# An antibody Fv against ribosomal protein uL29

The starting design is an antibody Fv that sits against the helices of large ribosomal subunit protein uL29. Its structures come from a prediction model, and every effect on binding reflects that model's assessment of the interface, with nothing measured.

Target sequence: MKAKELRDLTSEELMNKLNDFKSELFSLRFQLATGQLENTARIKFVKKDIAKVKTVLAERKLYETRA

Starting design: VH: EVQLVESGGGLVQPGGSLRLSCAASGFSFENYLMNWVRQAPGKGLEWVGEIAFESYGYTTHYAESVKGRFTISRDDSKNSLYLQMNSLKTEDTAVYYCARIVLGGYDDDDDGYGDDPWGQGTTVTVSS VL: DIVMTQTPLSLSVTPGQPASISCKSSQSLPLGNLFTLLNWVLQKPGQSPQRLIYEASNLSSGVPDRFSGSGSGTDFTLKISRVEAEDVGVYYCMQLLRFFTFGQGTKLEIK

Computed backbone of the complex, before any changes:
């Protein structure tokens, strides 16, 4: 998902997506550790999506404190 | 390919003025905070200032060492970042970089949020 | 302003040996519970700076896994498990919490 698209979401929606991605990442890491994960590339894409959501949330929070 | 190219550096006397430009390509420039960072000869990196984009009102912020003398602006239609430097001092002598610095960190650029690209720098020398 | 203090400021290392660089901030760098706003930047000789590590511990794309970052709060560390000739340059820690501030830099040289 692109960061530009994420900027159209509310902070609540972004937090929900962040929690969903974190839950997925936890599950993927467990599957990897137990030898059950077939698509290891998914871990990389989920990490990228987490970073994008965090960036948009950080922009909003820091802009409040910088104003 | 994401690129930032600075220009406009040169030799200027103390008290003079100079305007630097940064041409951006390969990403949606209008959607990013942009920064100027400088490096005096033989010294470390020093943040100069930032300019926000439209969603955050194009707000600018400056390091205390340049506040009141330097002005950052942007022209999103030209994908260009500018640094107007007035009342220049010898301590402003440095290589000036423009940089896109993102807060959350990304590890590729397939969605316009790649790594933190820096330009090659342009040299400003303030000397009598 | 948040002051970033690096130690050592200069490091001379035999190839294949480990290196460690410390960075201390004058304020805690977590942004709530989101992430830690600390990056490491490398400037190789004659080159522009490049991001090495983001959020204290995440390697940027293309960075070898012999590099690692750790730490939290005010104390952060960059480690190179086995230094190579291509690692020479100046390493900066950088806070992003309140505008941007760099440490003084640590010059890494091969002995």
């Amino acid at each position: 998902m692109k960061a530009k698209e994420l900027r159209d979401l509310t902070s609540e929606e972004l937090m929900n997506k962040l929690n969903d991605f974190k839950s997925e990442l936890f599950s993927l890491r467990f599957q990897l550790a137990t030898g059950q994960l077939e698509n290891t590339a998914r871990i990389k894409f989920v990490k990228k999506d987490i970073a994008k959501v965090k960036t948009v949330l950080a922009e909003r929070k820091l802009y409040e404190t910088r104003a | 390919e994401v690129q930032l190219v600075e220009s406009g550096g040169g030799l200027v006397q103390p008290g003079g003025s100079l305007r630097l430009s940064c041409a951006a390509s390969g990403f949606s420039f209008e959607n990013y905070l942009m920064n100027w960072v400088r490096q005096a000869p033989g010294k470390g990196l020093e943040w100069v200032g930032e300019i926000a984009f439209e969603s955050y009102g194009y707000t600018t912020h400056y390091a205390e060492s340049v506040k009141g003398r330097f002005t950052i602006s942007r022209d999103d239609s030209k994908n260009s970042l500018y640094l107007q430097m007035n009342s220049l001092k010898t301590e402003d002598t440095a290589v000036y970089y423009c940089a896109r610095i993102v807060l959350g960190g990304y590890d590729d650029d397939d969605d316009g949020y790649g790594d933190d690209p820096w330009g090659q720098g342009t040299t400003v020398t303030v000397s009598s | 302003d948040i002051v970033m203090t690096q130690t050592p400021l200069s490091l001379s290392v035999t190839p294949g040996q480990p290196a460690s660089i410390s960075c201390k901030s004058s304020q805690s760098l977590p942004l709530g519970n989101l992430f830690t706003l600390l990056n490491w930047v490398l400037q190789k000789p004659g080159q522009s700076p490049q991001r090495l590590i983001y959020e204290a511990s995440n390697l940027s794309s293309g960075v070898p896994d012999r590099f690692s970052g750790s730490g939290s709060g005010t104390d952060f560390t960059l480690k190179i498990s086995r230094v190579e000739a291509e690692d020479v340059g100046v390493y900066y820690c950088m806070q992003l919490l309140r505008f941007f501030t760099f440490g003084q830099g640590t010059k890494l040289e091969i002995k």

Numbering is sequential along each chain. Binder residues are marked heavy or light, and unmarked residues are the target's.

Heavy L103 lies against A58, E59 and L62, with light F35 nearby on K54 and A58. Toward the end of that helix, heavy L33, heavy A52 and heavy Y56 gather around Y63, and heavy E50 pairs with R66.

## Around the target's C-terminal end

What does heavy E50→D do?

Predicted affinity rises, and this candidate becomes the template, the design that later mutations build on and are compared with. The shorter acid in CDR-H2 keeps the salt bridge to R66. Heavy H61 now meets Y63, light F100 meets L62, and the light L97 backbone hydrogen-bonds to T65, although light L34 leaves L57. Aspartate may let this end of the helix settle closer.

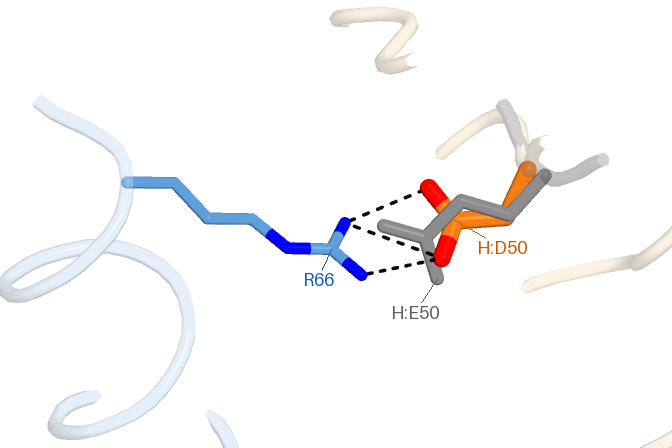
Heavy E50→D beside R66, with the old side chain gray, the new one orange and target residues blue. In every panel, a dashed line is a polar contact in that particular model; the text goes by what most predictions agree on, which may be fewer bonds.

How does light R98→P fare?

It is superior by the score and is carried forward. Arginine in CDR-L3 only grazes L62 and T65, whereas proline's backbone accepts a hydrogen bond from R66. Proline may hold the loop in a useful shape, and it removes a positive charge from beside a basic stretch of the target.

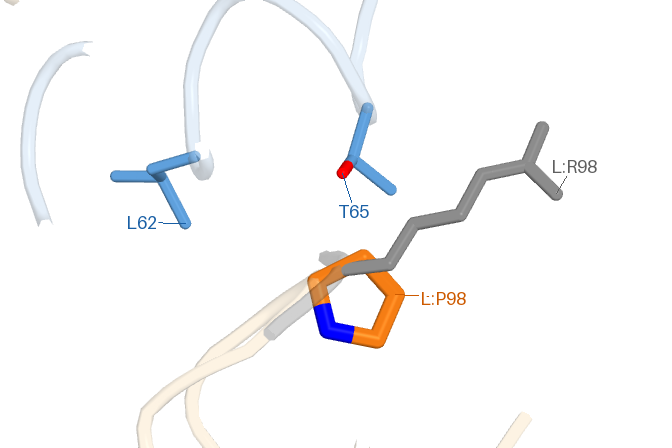
Light R98→P, shown with L62 and T65.

What happens when heavy D50→F comes with light F100→E?

Predicted affinity falls sharply, and the template stays. Heavy F50 trades the R66 salt bridge for contact with L62, while light E100 loses the faint touch that phenylalanine has on R66. Heavy L33 and heavy A52 also come off Y63. The missing charge pair is a plausible cause, but the two mutations are not separated here.

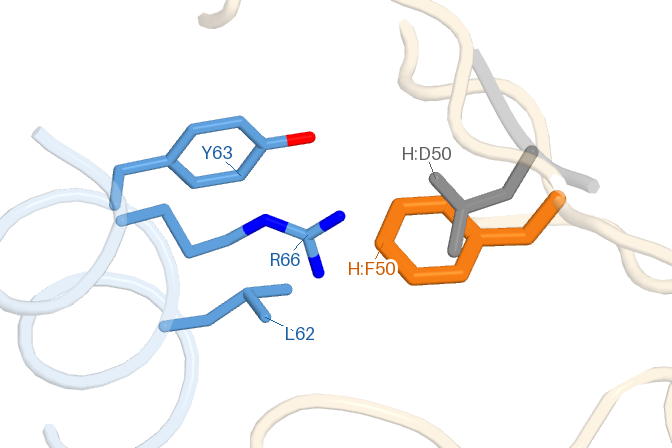
Heavy D50→F among L62, Y63 and R66.

Does light F99→L make a difference?

Predicted affinity holds about level, so phenylalanine is retained. Its ring rests on R66, which leucine scarcely reaches, and the mutation also takes light L37 off A58. Neither contact appears decisive.

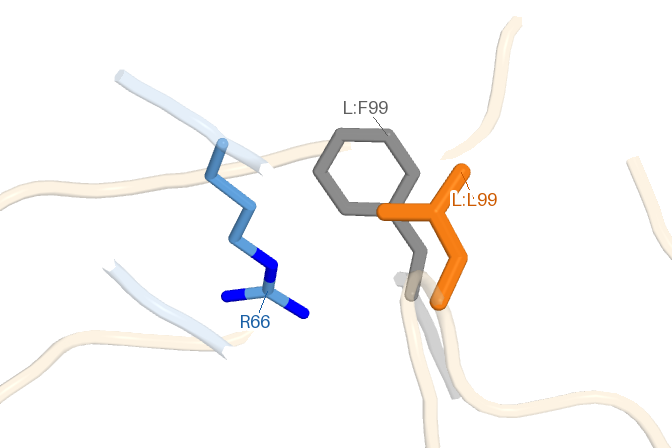
Light F99→L next to R66.

What follows from light L97→D?

This mutation is expected to enhance affinity and joins the template. Leucine lies against K61 and L62, while aspartate has no stable target contact. The gains appear elsewhere: light N33 settles on A58 and hydrogen-bonds to its backbone, and heavy D109 forms a salt bridge with K48. The benefit may therefore be indirect, through loop position or overall charge.

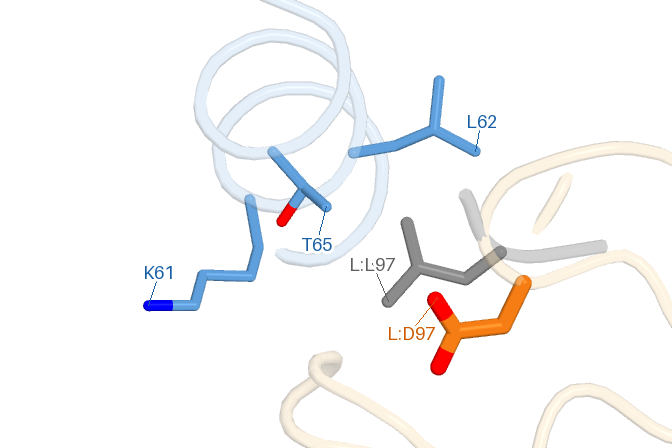
Light L97→D with K61, L62 and T65.

How do heavy T59→Y and light G32→L perform together?

The candidate is inferior by the score and is set aside. Both small residues have only marginal contacts, with Y63 and K61 respectively. Heavy Y59 now leans on Y63 and light L32 on T65, while light P98 loses T65. These contacts do not clearly explain the decline.

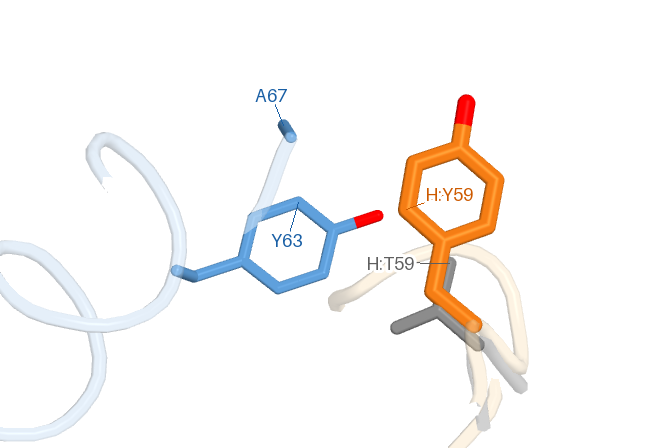
Heavy T59→Y near Y63 and A67.

## The middle of the helix

What comes of heavy L103→F with light F35→T?

Predicted affinity falls, and neither mutation is kept. In CDR-H3, heavy F103 retains E59 and L62 and adds a backbone hydrogen bond to T55, but gives up A58, and heavy G104 loses its own bond to T55. In CDR-L1, light F35 covers L18, K54 and L57 in the template, whereas threonine just brushes K54. Either change could be responsible.

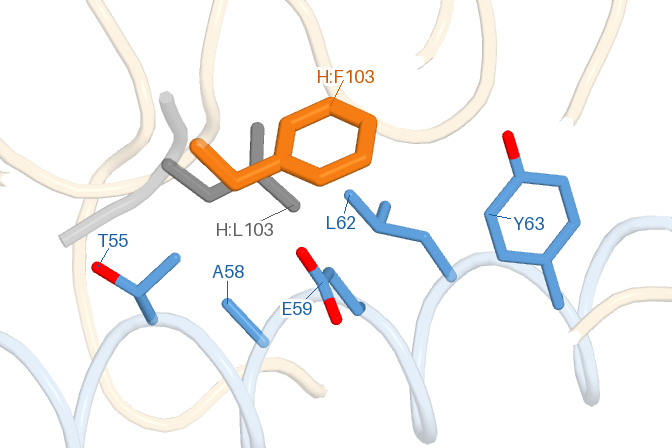
Heavy L103→F with T55, A58, E59, L62 and Y63.

And heavy L103→K with light F99→W?

The pair is expected to reduce affinity, leaving the template unchanged. Lysine merely skims T55 and A58, where leucine fits against A58, E59 and L62. Light W99 lies on L62 instead of R66. A charged side chain probably suits this largely nonpolar patch poorly, though tryptophan may share the blame.

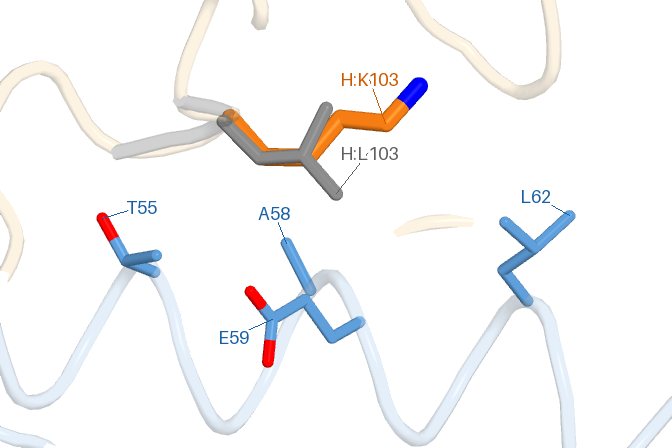
Heavy L103→K facing T55, A58, E59 and L62.

What is the effect of light F35→G?

Predicted affinity falls, so phenylalanine stays. With no side chain, glycine leaves L18, K54 and L57 uncovered, and light N33 loses its hydrogen bond to A58. This single mutation suggests that the ring is useful for shielding the leucines and the lysine's hydrocarbon stem from water.

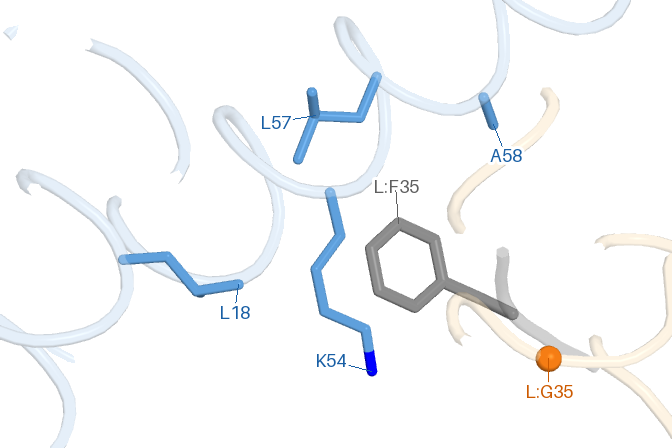
Light F35→G opposite L18, K54, L57 and A58.

## Around R7, K54 and T55

How does heavy Y106→Q compare?

It is about equal by the score and is not adopted. Glutamine keeps tyrosine's contacts with A3 and T55, drops K52, and hydrogen-bonds to R7 and, through its backbone, to T55. Heavy D108 gains a salt bridge to K52. The added polar bonds may simply offset the loss of the ring.

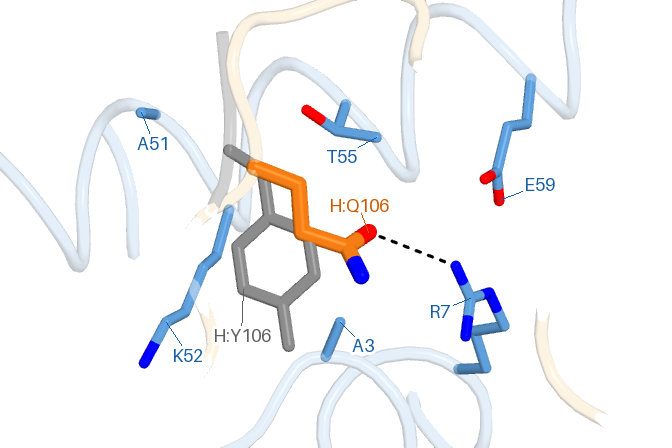
Heavy Y106→Q amid A3, R7, A51, K52, T55 and E59.

Does heavy N31→D change anything?

Predicted affinity is essentially unchanged, as is the template. This CDR-H1 position bonds to R7 through its backbone, which either residue can do, and the new charge finds no salt bridge.

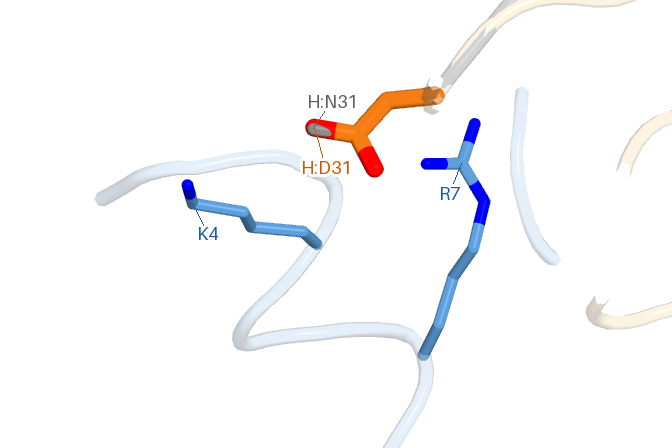
Heavy N31→D alongside K4 and R7.

What about heavy V102→N?

The score is much the same, and valine remains. It only grazes T55, and asparagine makes no lasting target contact, so little changes at the interface.

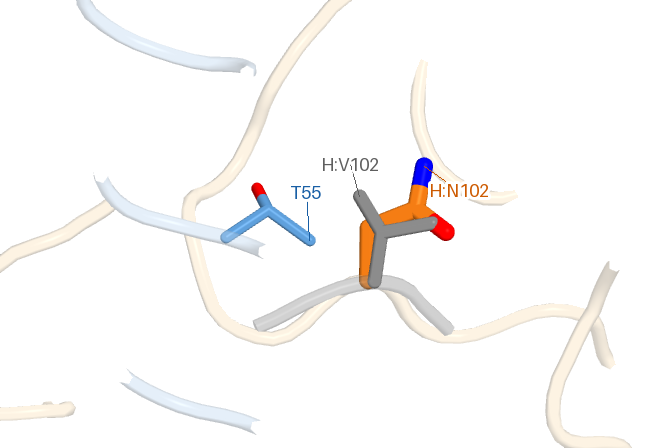
Heavy V102→N near T55.

Where does light F35→S leave the design?

It is inferior by the score and is dropped. Serine hardly reaches K54 and abandons L18 and L57, while heavy G104 loses its backbone bond to T55. As with glycine, a small residue seems unable to replace the ring's broad nonpolar surface.

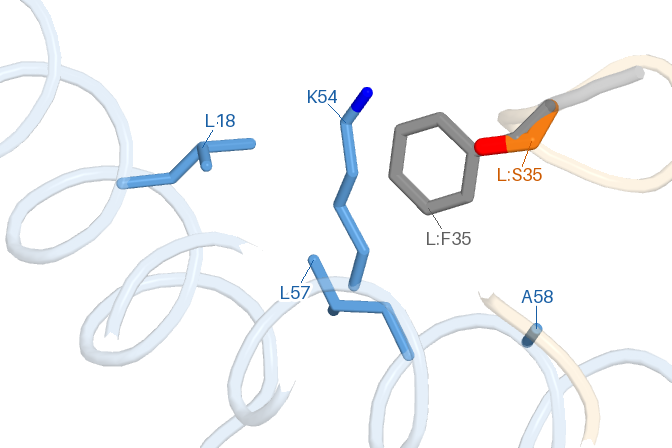
Light F35→S with L18, K54, L57 and A58.

## CDR-H2 opposite R66

What does heavy D50→E do in the present template?

Restoring the starting residue is expected to reduce affinity, so aspartate stays. Glutamate now hydrogen-bonds to Y63 instead of pairing with R66, and heavy H61 loses its hydrogen bond to R66. Glutamate does reach that arginine in the starting design, yet aspartate is favored in both settings, suggesting that length matters as well as charge.

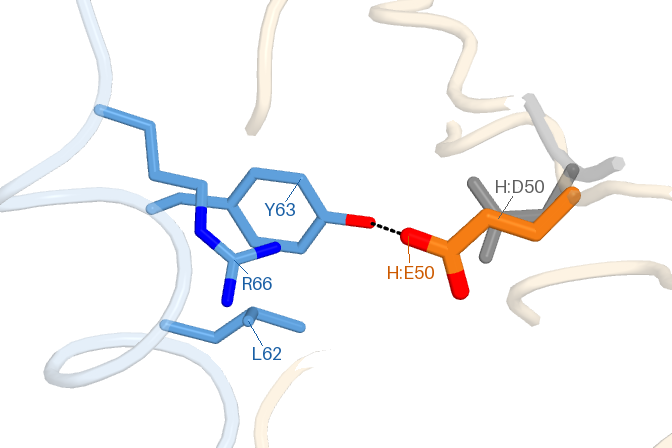
Heavy D50→E beside L62, Y63 and R66.

How does heavy D50→Y turn out?

Predicted affinity falls steeply, and the candidate is discarded. Tyrosine touches L62 and hydrogen-bonds to R66 but cannot form the salt bridge. Heavy L33 comes off Y63, as it does in the candidate with phenylalanine here. A bulky neutral ring probably both costs the charge pair and disturbs its neighbors.

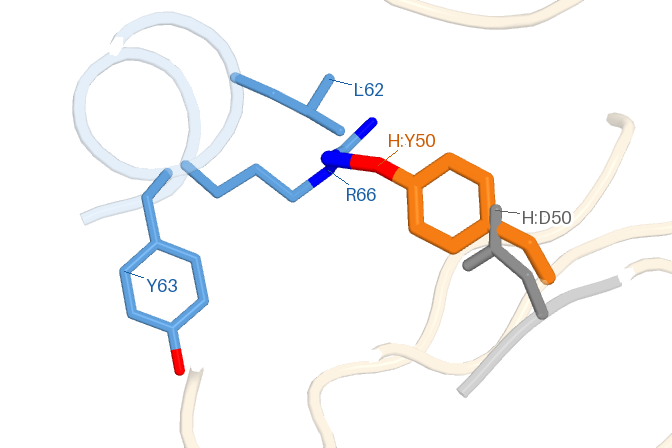
Heavy D50→Y, drawn with L62, Y63 and R66.

## Along CDR-H3

What results from heavy V102→A with heavy D107→Y?

Predicted affinity rises, and both mutations enter the template. Alanine, like valine, only skims T55. Heavy Y107 gives up aspartate's salt bridge to K48, but lies against A3 and T55, hydrogen-bonds to E59, and bonds backbone to backbone with A3. The heavy G105 backbone gains a bond to T55, although heavy D109 loses K48 and approaches the like-charged D49. The contacts change most around the tyrosine, but neither mutation is tested alone.

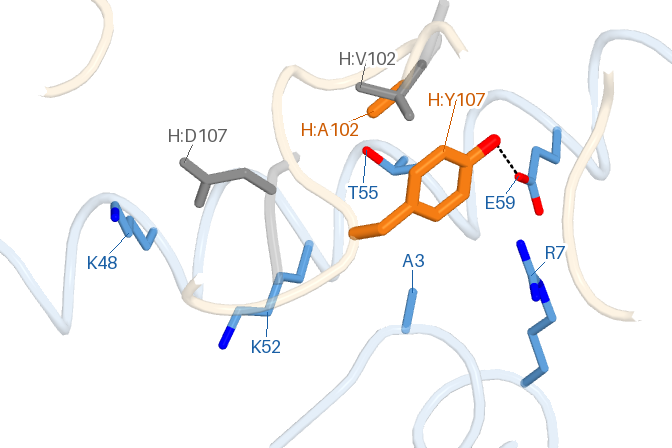
Heavy D107→Y and heavy V102→A with A3, R7, K48, K52, T55 and E59.

## The whole interface

This last candidate is the best overall, far superior to the start by the score, and its predicted interface is confident. It carries heavy E50→D, heavy V102→A, heavy D107→Y, light L97→D and light R98→P.

Final design: VH: EVQLVESGGGLVQPGGSLRLSCAASGFSFENYLMNWVRQAPGKGLEWVGDIAFESYGYTTHYAESVKGRFTISRDDSKNSLYLQMNSLKTEDTAVYYCARIALGGYYDDDDGYGDDPWGQGTTVTVSS VL: DIVMTQTPLSLSVTPGQPASISCKSSQSLPLGNLFTLLNWVLQKPGQSPQRLIYEASNLSSGVPDRFSGSGSGTDFTLKISRVEAEDVGVYYCMQLDPFFTFGQGTKLEIK

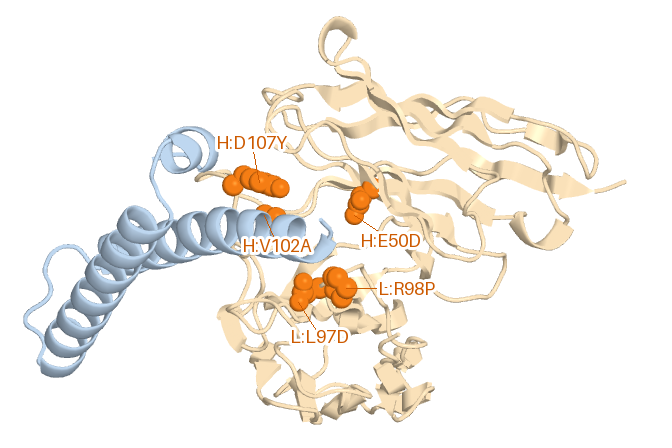
The final complex, with the target pale blue, the binder pale orange and side chains that differ from the start as orange spheres.

The predictions favor a short acid at heavy 50 to pair with R66, proline at light 98 beside it, and aspartate over leucine at light 97. Along the helix, they favor a large nonpolar side chain at light 35 over L18, K54 and L57. On the evidence of paired mutations only, they also prefer leucine at heavy 103, and tyrosine at heavy 107 together with alanine at heavy 102, in a loop whose backbone bonds to T55.

Heavy 31, heavy 106 and light 99 tolerate the single substitutions tried. The predictions weigh most strongly against an aromatic ring at heavy 50, and also against a longer acid there or a small residue at light 35.